# Nanobody substitutions at the surface of a cupin domain protein

The target was an (S)-ureidoglycine aminohydrolase cupin domain-containing protein from Alphaproteobacteria.

Target sequence: MNLPVLADHGMTVVEGSGEVRHQTLSVNKELGIERGVWEAAEGVVEDTEADELAVIISGDATIKFLDGSGDPLELRPGTFLILREGSRTRWTVRKRLRKVYQTPWSGA

Starting nanobody, numbered sequentially along the chain: EVQLVESGGGVVQPGGSLRLSCAASGFDPSKSAMYWYRQAAGIERELIASIYTDGTTHYVDSVKGRFTISRDNSENTMYLQMNSLRAEDTGLYYCAAWDKKYHGYGSNRIYWGQGTLVTVSS

This is the structural model for those sequences.
Amino acid sequence: MNLPVLADHGMTVVEGSGEVRHQTLSVNKELGIERGVWEAAEGVVEDTEADELAVIISGDATIKFLDGSGDPLELRPGTFLILREGSRTRWTVRKRLRKVYQTPWSGA
Amino acid sequence: EVQLVESGGGVVQPGGSLRLSCAASGFDPSKSAMYWYRQAAGIERELIASIYTDGTTHYVDSVKGRFTISRDNSENTMYLQMNSLRAEDTGLYYCAAWDKKYHGYGSNRIYWGQGTLVTVSS
Repeated sequence: MNLPVLADHGMTVVEGSGEVRHQTLSVNKELGIERGVWEAAEGVVEDTEADELAVIISGDATIKFLDGSGDPLELRPGTFLILREGSRTRWTVRKRLRKVYQTPWSGA
Repeated sequence: EVQLVESGGGVVQPGGSLRLSCAASGFDPSKSAMYWYRQAAGIERELIASIYTDGTTHYVDSVKGRFTISRDNSENTMYLQMNSLRAEDTGLYYCAAWDKKYHGYGSNRIYWGQGTLVTVSS
């Protein structure tokens, strides 16, 4: 699946291109939930997380919780992630990382 | 427009105290996580304290027990109380805020202040 580039992703690029690709797969407006696929190129980025469930599909990375809310986690295919709303994170991507996610959604 | 303006920095002796303020405008702070960062010369900016929308807080080990983050949503102001200051606390202190909108993946943004200088010297 070739994902479109997300040009304005809002993350801080520390190293590398900072290229992110993304595809929304579904939005359930009644439940307030978005599901999609996210992909990051090799490099280092920092982000603020939503309340999120994700599963790593491919790649190799480390996520670091800069706010002190948890220990670093090694990310491999099959790794489950639970991300706390507002957590500040650093993603060190060693091999292009793809995840499937579910997050809150609130449309207009 | 989102604006974050820090104040309260200055020169203080080791063991002393300072209180930093961050005035916020242009977003709904009750729906925002907010943070304090610091940057020493030649070192990357370090997150040191966080306050989340539910009022819970987290601190990195180097400041835990000495620094207290708090905020007053009615005044749109966040604070950092810094006690028992050490020389290694010297640096430029930034506030930051994450504006939670949930309008779709990639729609949320973090915003930065310009910084206030804290110098701890004898």

All structures and effects described here were computed, and none was confirmed by experiment.

## 1. His103 to Phe

Changing the binder's His103 to Phe, in CDR3, left predicted affinity about the same. Histidine had grazed target Trp105 and Ser106, whereas phenylalanine rested against target Gly107 and Ala108, apparently an even exchange. The starting design was retained.

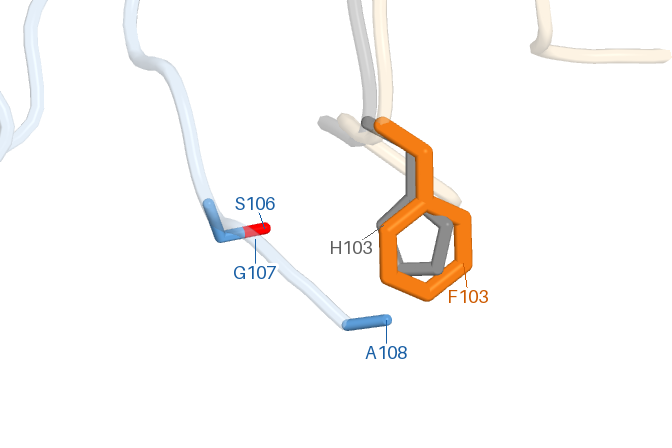
His103 to Phe, with the old side chain gray, the new one orange and target Ser106, Gly107 and Ala108 blue. These views use one predicted model apiece and draw its polar contacts as dashes; the text counts only contacts that most of the models share.

## 2. Tyr102 to Phe

The neighbouring substitution, Tyr102 to Phe, also made little difference to predicted affinity and was not kept. Contact with target Ser106, including a backbone hydrogen bond, disappeared, suggesting that it had contributed little.

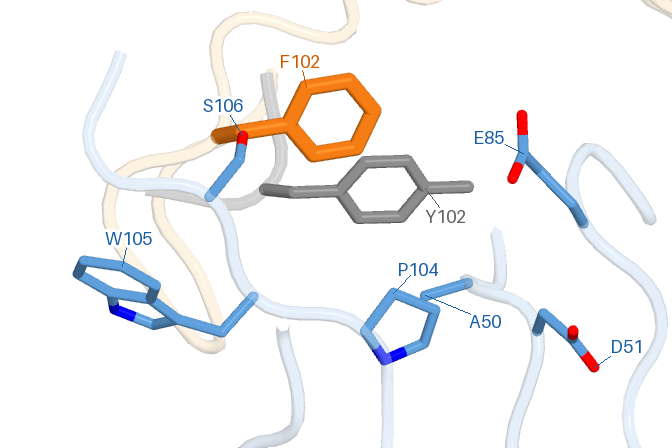
Tyr102 to Phe, with target Pro104, Trp105 and Ser106.

## 3. Tyr35 to Ile and Arg109 to Gly

Combining Tyr35 to Ile in CDR1 with Arg109 to Gly in CDR3 gave far lower predicted affinity. Tyrosine had hydrogen-bonded to the target's Gly86 backbone and lain against its Arg88, while arginine had formed a salt bridge with target Asp8. Neither replacement could supply those polar interactions, but the mutant could not be placed reliably, leaving the cause uncertain.

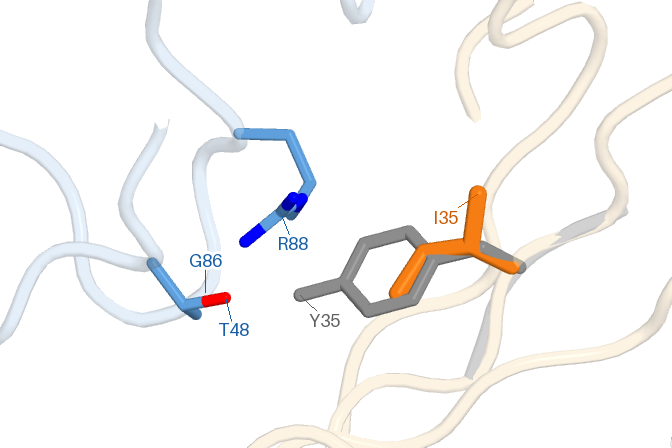
Tyr35 to Ile, overlaid on the earlier pose, with target Thr48, Gly86 and Arg88.

## 4. His58 to Ala, Asn108 to Thr and Ile110 to Leu

Predicted affinity was higher with His58 to Ala in CDR2 plus Asn108 to Thr and Ile110 to Leu in CDR3, and this mutant became the best design so far. Asparagine had lacked a stable partner, but threonine hydrogen-bonded to target Asp47 and the backbone of target His9 and Met11. Leucine preserved the contact with target Arg88, and alanine gave up one with target Ser69. The new bonds plausibly helped, although no substitution was tested alone.

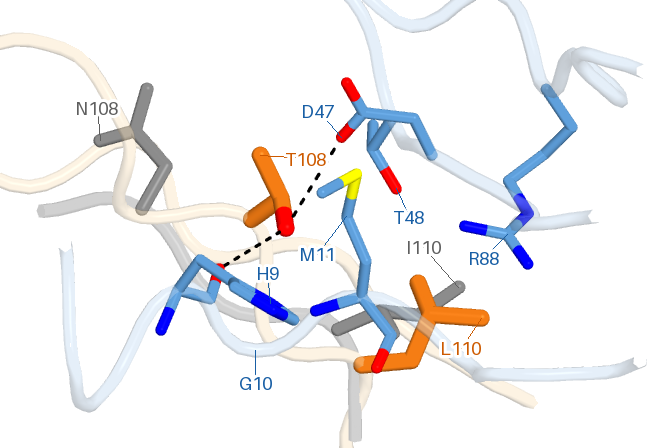
Asn108 to Thr and Ile110 to Leu, with target His9, Met11, Asp47 and Arg88.

## 5. Trp98 to Tyr and Lys100 to Arg

Together, Trp98 to Tyr and Lys100 to Arg in CDR3 left predicted affinity level with the best design so far, and neither was kept. Both conserved the local chemistry: an aromatic ring still covered target Thr48 and Gly86, and a positive charge still paired with target Glu85.

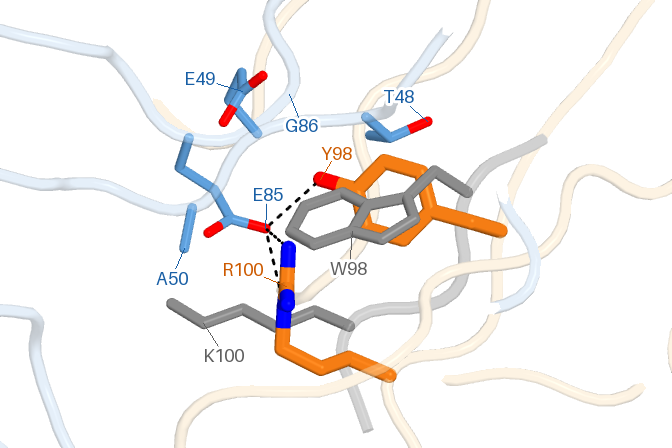
Trp98 to Tyr and Lys100 to Arg, with target Thr48, Ala50, Glu85 and Gly86.

## 6. Ala33 to His

In CDR1, Ala33 to His lowered predicted affinity. Alanine had scarcely reached target Gly86, while histidine pressed against it and hydrogen-bonded to target Glu85. However, binder Thr53, Trp98 and Lys100 each lost a contact with this patch, so the larger residue probably crowded its neighbours.

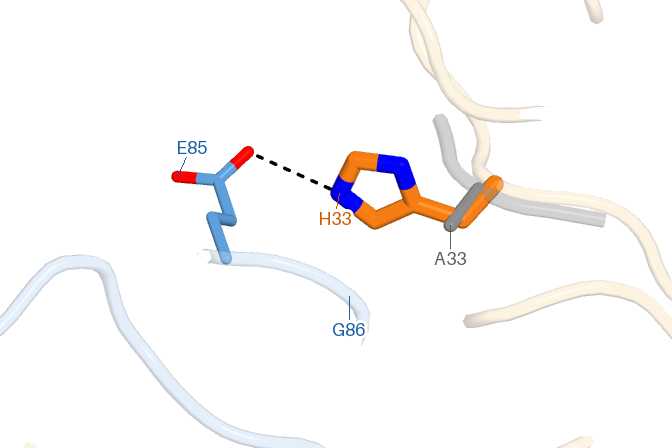
Ala33 to His, with target Glu85 and Gly86.

## 7. Ser50 to Tyr, Trp98 to Gln and Tyr102 to His

A mutant carrying Ser50 to Tyr in CDR2, Trp98 to Gln and Tyr102 to His had much lower predicted affinity. The new tyrosine hydrogen-bonded to target Asp67, and position 102 remained without a lasting contact. Glutamine bonded to target Glu85 but lost tryptophan's packing there and at target Gly86. Either the missing ring or the added bulk at position 50 could have been responsible.

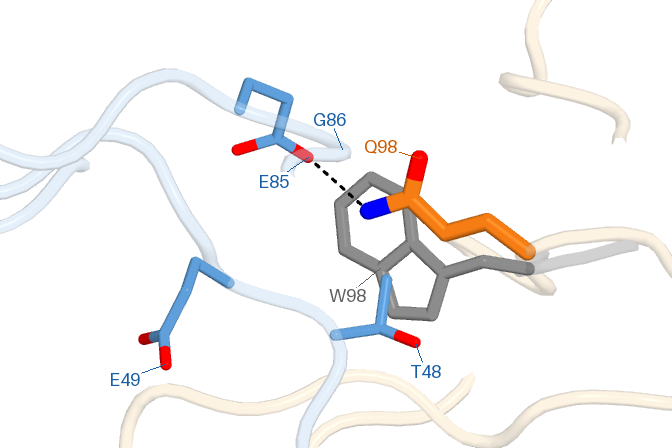
Trp98 to Gln, with target Thr48, Glu85 and Gly86.

## 8. Trp98 to Tyr

On its own, Trp98 to Tyr left predicted affinity essentially unchanged, and tryptophan stayed. Tyrosine still lay against target Thr48 and Gly86 and gained a hydrogen bond to target Glu85, while binder Thr53 lost its bond to that glutamate and binder Thr108 lost contact with target Asp47. Gains and losses may have cancelled.

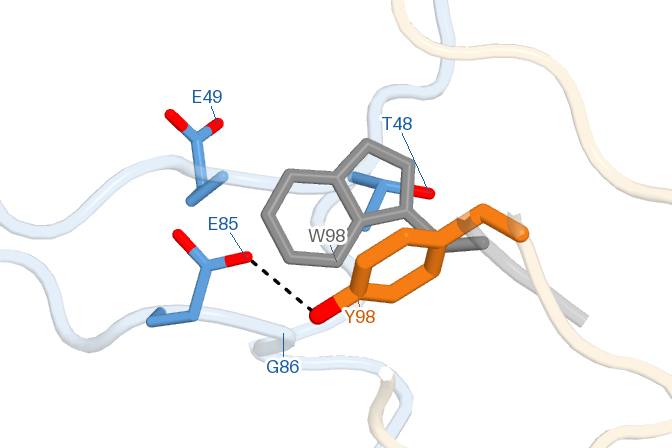
Trp98 to Tyr, with target Thr48, Glu85 and Gly86.

## 9. Tyr102 to Gly and Thr108 to Ser

Pairing Tyr102 to Gly with Thr108 to Ser produced higher predicted affinity, and both were carried forward. Position 102 had no persistent partner before or after. Serine kept the hydrogen bonds to target His9 and Asp47 and exchanged the one to target Met11 for bonds to target Thr48. The smaller residue may have fitted better, although glycine could also have helped by relaxing the loop.

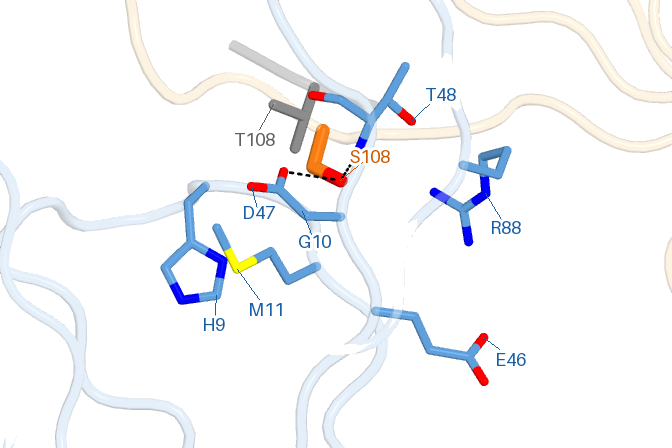
Thr108 to Ser, with target His9, Met11, Asp47 and Thr48.

## 10. Ser50 to Arg

Predicted affinity was far lower after Ser50 to Arg. Serine had only brushed target Asp67, and although arginine might in principle pair with that acid, no reliable complex emerged. As with tyrosine here, excess bulk was a possible cause.

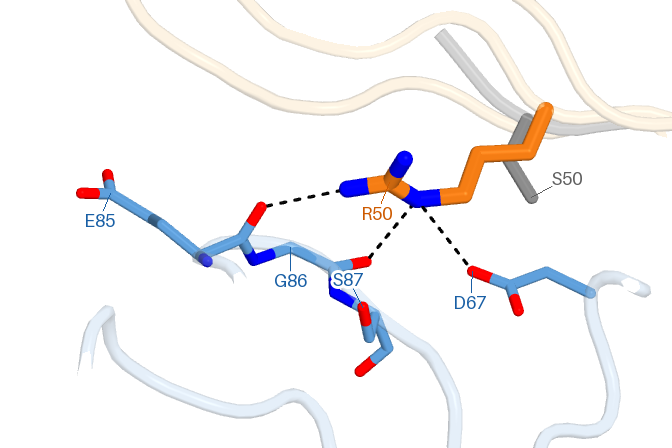
Ser50 to Arg, with target Asp67, Glu85, Gly86 and Ser87.

## 11. Ser107 to Tyr

Ser107 to Tyr in CDR3 raised predicted affinity, making this mutant the best design so far. Both residues made only glancing contact with target His9 and Thr48, and binder Thr56 lost a hydrogen bond to target Arg84. The contacts did not explain the gain.

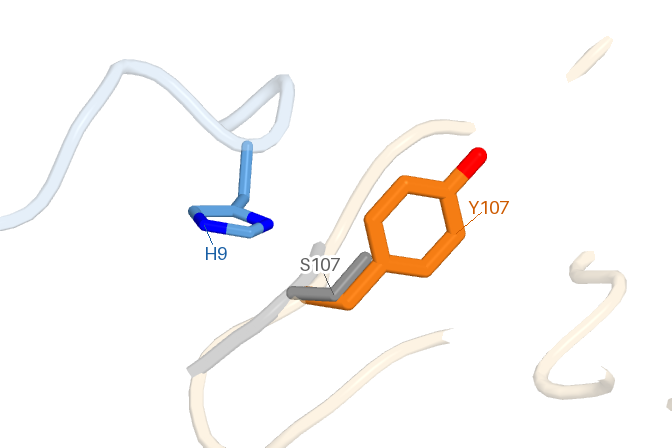
Ser107 to Tyr, with target His9.

## 12. Leu110 to Phe

With Leu110 to Phe, predicted affinity was much lower. Phenylalanine still met target Arg88, but binder Tyr105 lost packing against target Ala50, Glu52 and Thr103. The larger ring may have shifted CDR3 and disturbed contacts further along the loop.

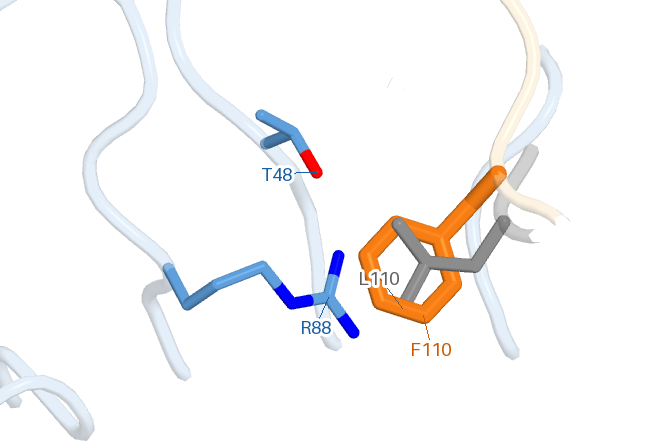
Leu110 to Phe, with target Thr48 and Arg88.

## 13. Gly106 to Tyr and Ser108 to His

Introducing Gly106 to Tyr and Ser108 to His into CDR3 lowered predicted affinity sharply. Tyrosine reached target Leu6 and His22, where glycine had offered little contact. Histidine still bonded to target Asp47 and Thr48 but lost the backbone bond to target His9. This stretch of the loop seemed to accommodate the added bulk poorly.

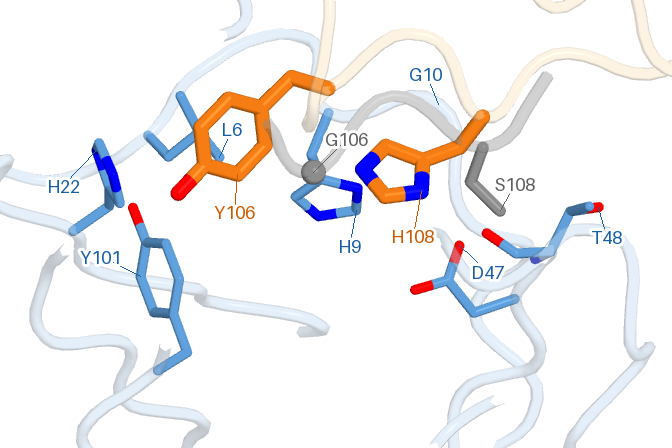
Gly106 to Tyr and Ser108 to His, with target Leu6, His9, His22, Asp47 and Thr48.

## 14. Tyr107 to Ser, Ser108 to Asn and Leu110 to Ile

Tyr107 to Ser, Ser108 to Asn and Leu110 to Ile, all returns to starting residues, gave far lower predicted affinity. Asparagine kept a hydrogen bond to target Asp47 but lacked serine's bonds to target His9 and Thr48, while isoleucine still touched target Arg88. The result supported the value of this segment without separating its positions.

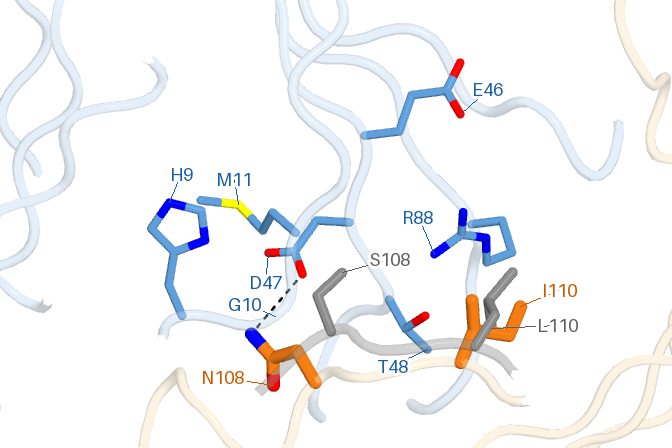
Ser108 to Asn and Leu110 to Ile, with target His9, Asp47, Thr48 and Arg88.

## 15. Tyr35 to Leu, Tyr59 to Phe and Tyr105 to Arg

Predicted affinity fell steeply with Tyr35 to Leu, Tyr59 to Phe and Tyr105 to Arg, one in each CDR. Binder Tyr105 had nestled among target His22, Trp38 and Tyr101 and hydrogen-bonded to target Glu52 and Lys99, whereas binder Tyr59 had been peripheral. Losing the ring at 105 or the hydroxyl at 35 was a plausible cause, but the mutant's placement was too uncertain to tell.

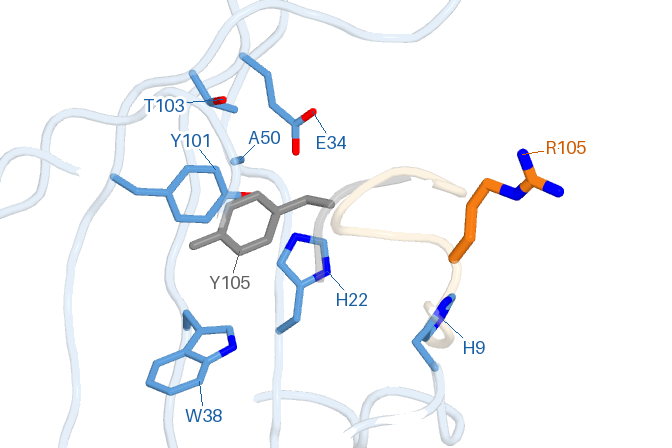
Tyr105 to Arg, overlaid on the earlier pose, with target His22, Trp38 and Tyr101.

## 16. His103 to Tyr and Leu110 to Arg

The mutant with His103 to Tyr and Leu110 to Arg showed much lower predicted affinity. Position 103 lost a backbone hydrogen bond to target Ser106. The new arginine placed a positive charge beside target Arg88, which lost its bond to binder Tyr37. Repulsion probably contributed, though it was not isolated.

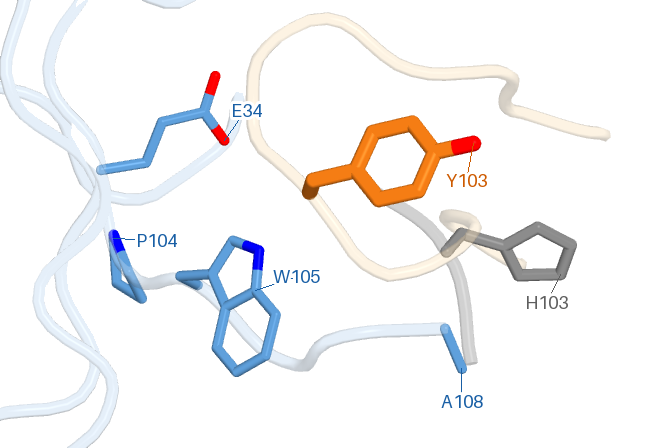
His103 to Tyr, with the old binder overlaid on the new pose, alongside target Glu34, Pro104 and Trp105.

## 17. Tyr105 to Val

Tyr105 to Val resulted in lower predicted affinity. Valine still touched target His22 and Tyr101, but no longer reached target Trp38 or bonded to target Glu52 and Lys99. The site appeared to favor a long aromatic side chain with a polar tip.

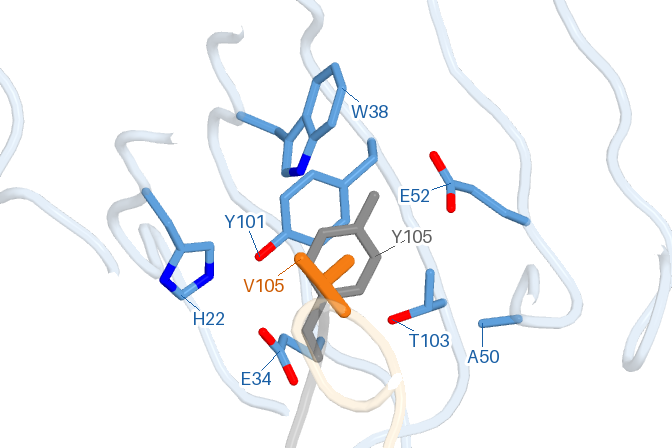
Tyr105 to Val, with target His22, Trp38, Glu52 and Tyr101.

## 18. Tyr52 to Phe and Leu110 to Ile

Far lower predicted affinity followed Tyr52 to Phe in CDR2 combined with Leu110 to Ile. Phenylalanine stayed against target Arg84 and Gly86 but had no hydroxyl to bond with target Asp67. Isoleucine remained beside target Arg88, yet binder Ser108 lost its bond to target His9, so either substitution could have mattered.

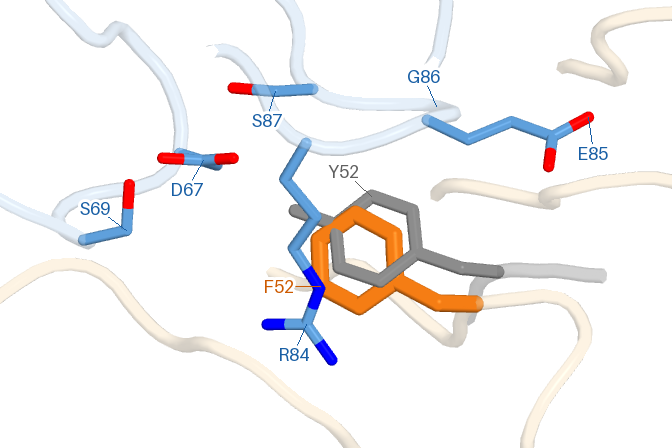
Tyr52 to Phe, with target Asp67, Arg84 and Gly86.

## 19. Gly106 to Ile

Gly106 to Ile made predicted affinity much lower. Isoleucine gained packing against target Leu6 and His22, but binder Tyr105 lost its hydrogen bond to target Glu52, and binder Ser108 its bond to the target's Thr48 backbone. Glycine probably allowed a loop shape that seated both neighbours.

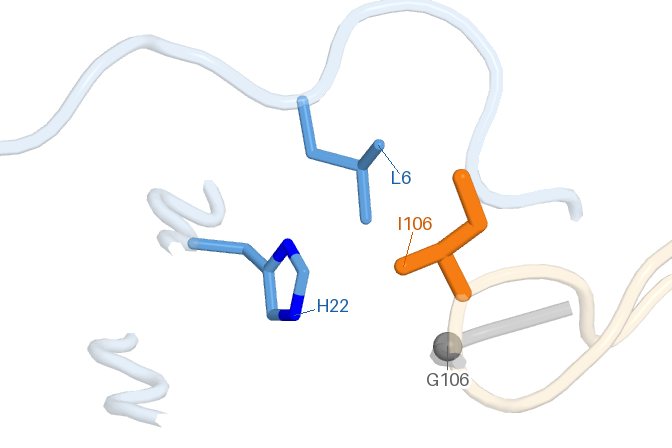
Gly106 to Ile, with target Leu6 and His22.

## The best design and the target's preferences

Mutant 11 was the best overall, with a confidently modelled interface and far higher predicted affinity than the start. It carried His58 to Ala, Tyr102 to Gly, Ser107 to Tyr, Asn108 to Ser and Ile110 to Leu.

Final sequence: EVQLVESGGGVVQPGGSLRLSCAASGFDPSKSAMYWYRQAAGIERELIASIYTDGTTAYVDSVKGRFTISRDNSENTMYLQMNSLRAEDTGLYYCAAWDKKGHGYGYSRLYWGQGTLVTVSS

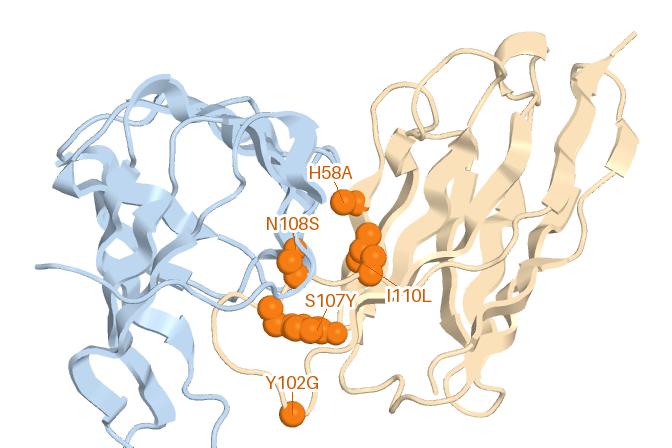
The final complex, with the target pale blue, the binder pale orange and side chains differing from the start as orange spheres.

The predictions favored a closely fitted CDR3: tyrosine at 105 for the partly aromatic, partly charged site around target Trp38, glycine at 106, a small hydroxyl residue at 108 beside target His9 and Asp47, and leucine at 110 against target Arg88. Tyrosine at 107 helped for unclear reasons. Near target Glu85, the binder tolerated tryptophan or tyrosine at 98 and lysine or arginine at 100. Binder Tyr35 and Tyr52 supplied both packing and hydrogen bonds, although neither was changed alone.

The predictions disfavored added bulk at binder positions 33, 50 and 106, and phenylalanine or, probably, a positive charge at 110. Larger side chains often gained contacts of their own while their neighbours lost others, so preserving the surrounding network appeared to matter more than adding contact at one position.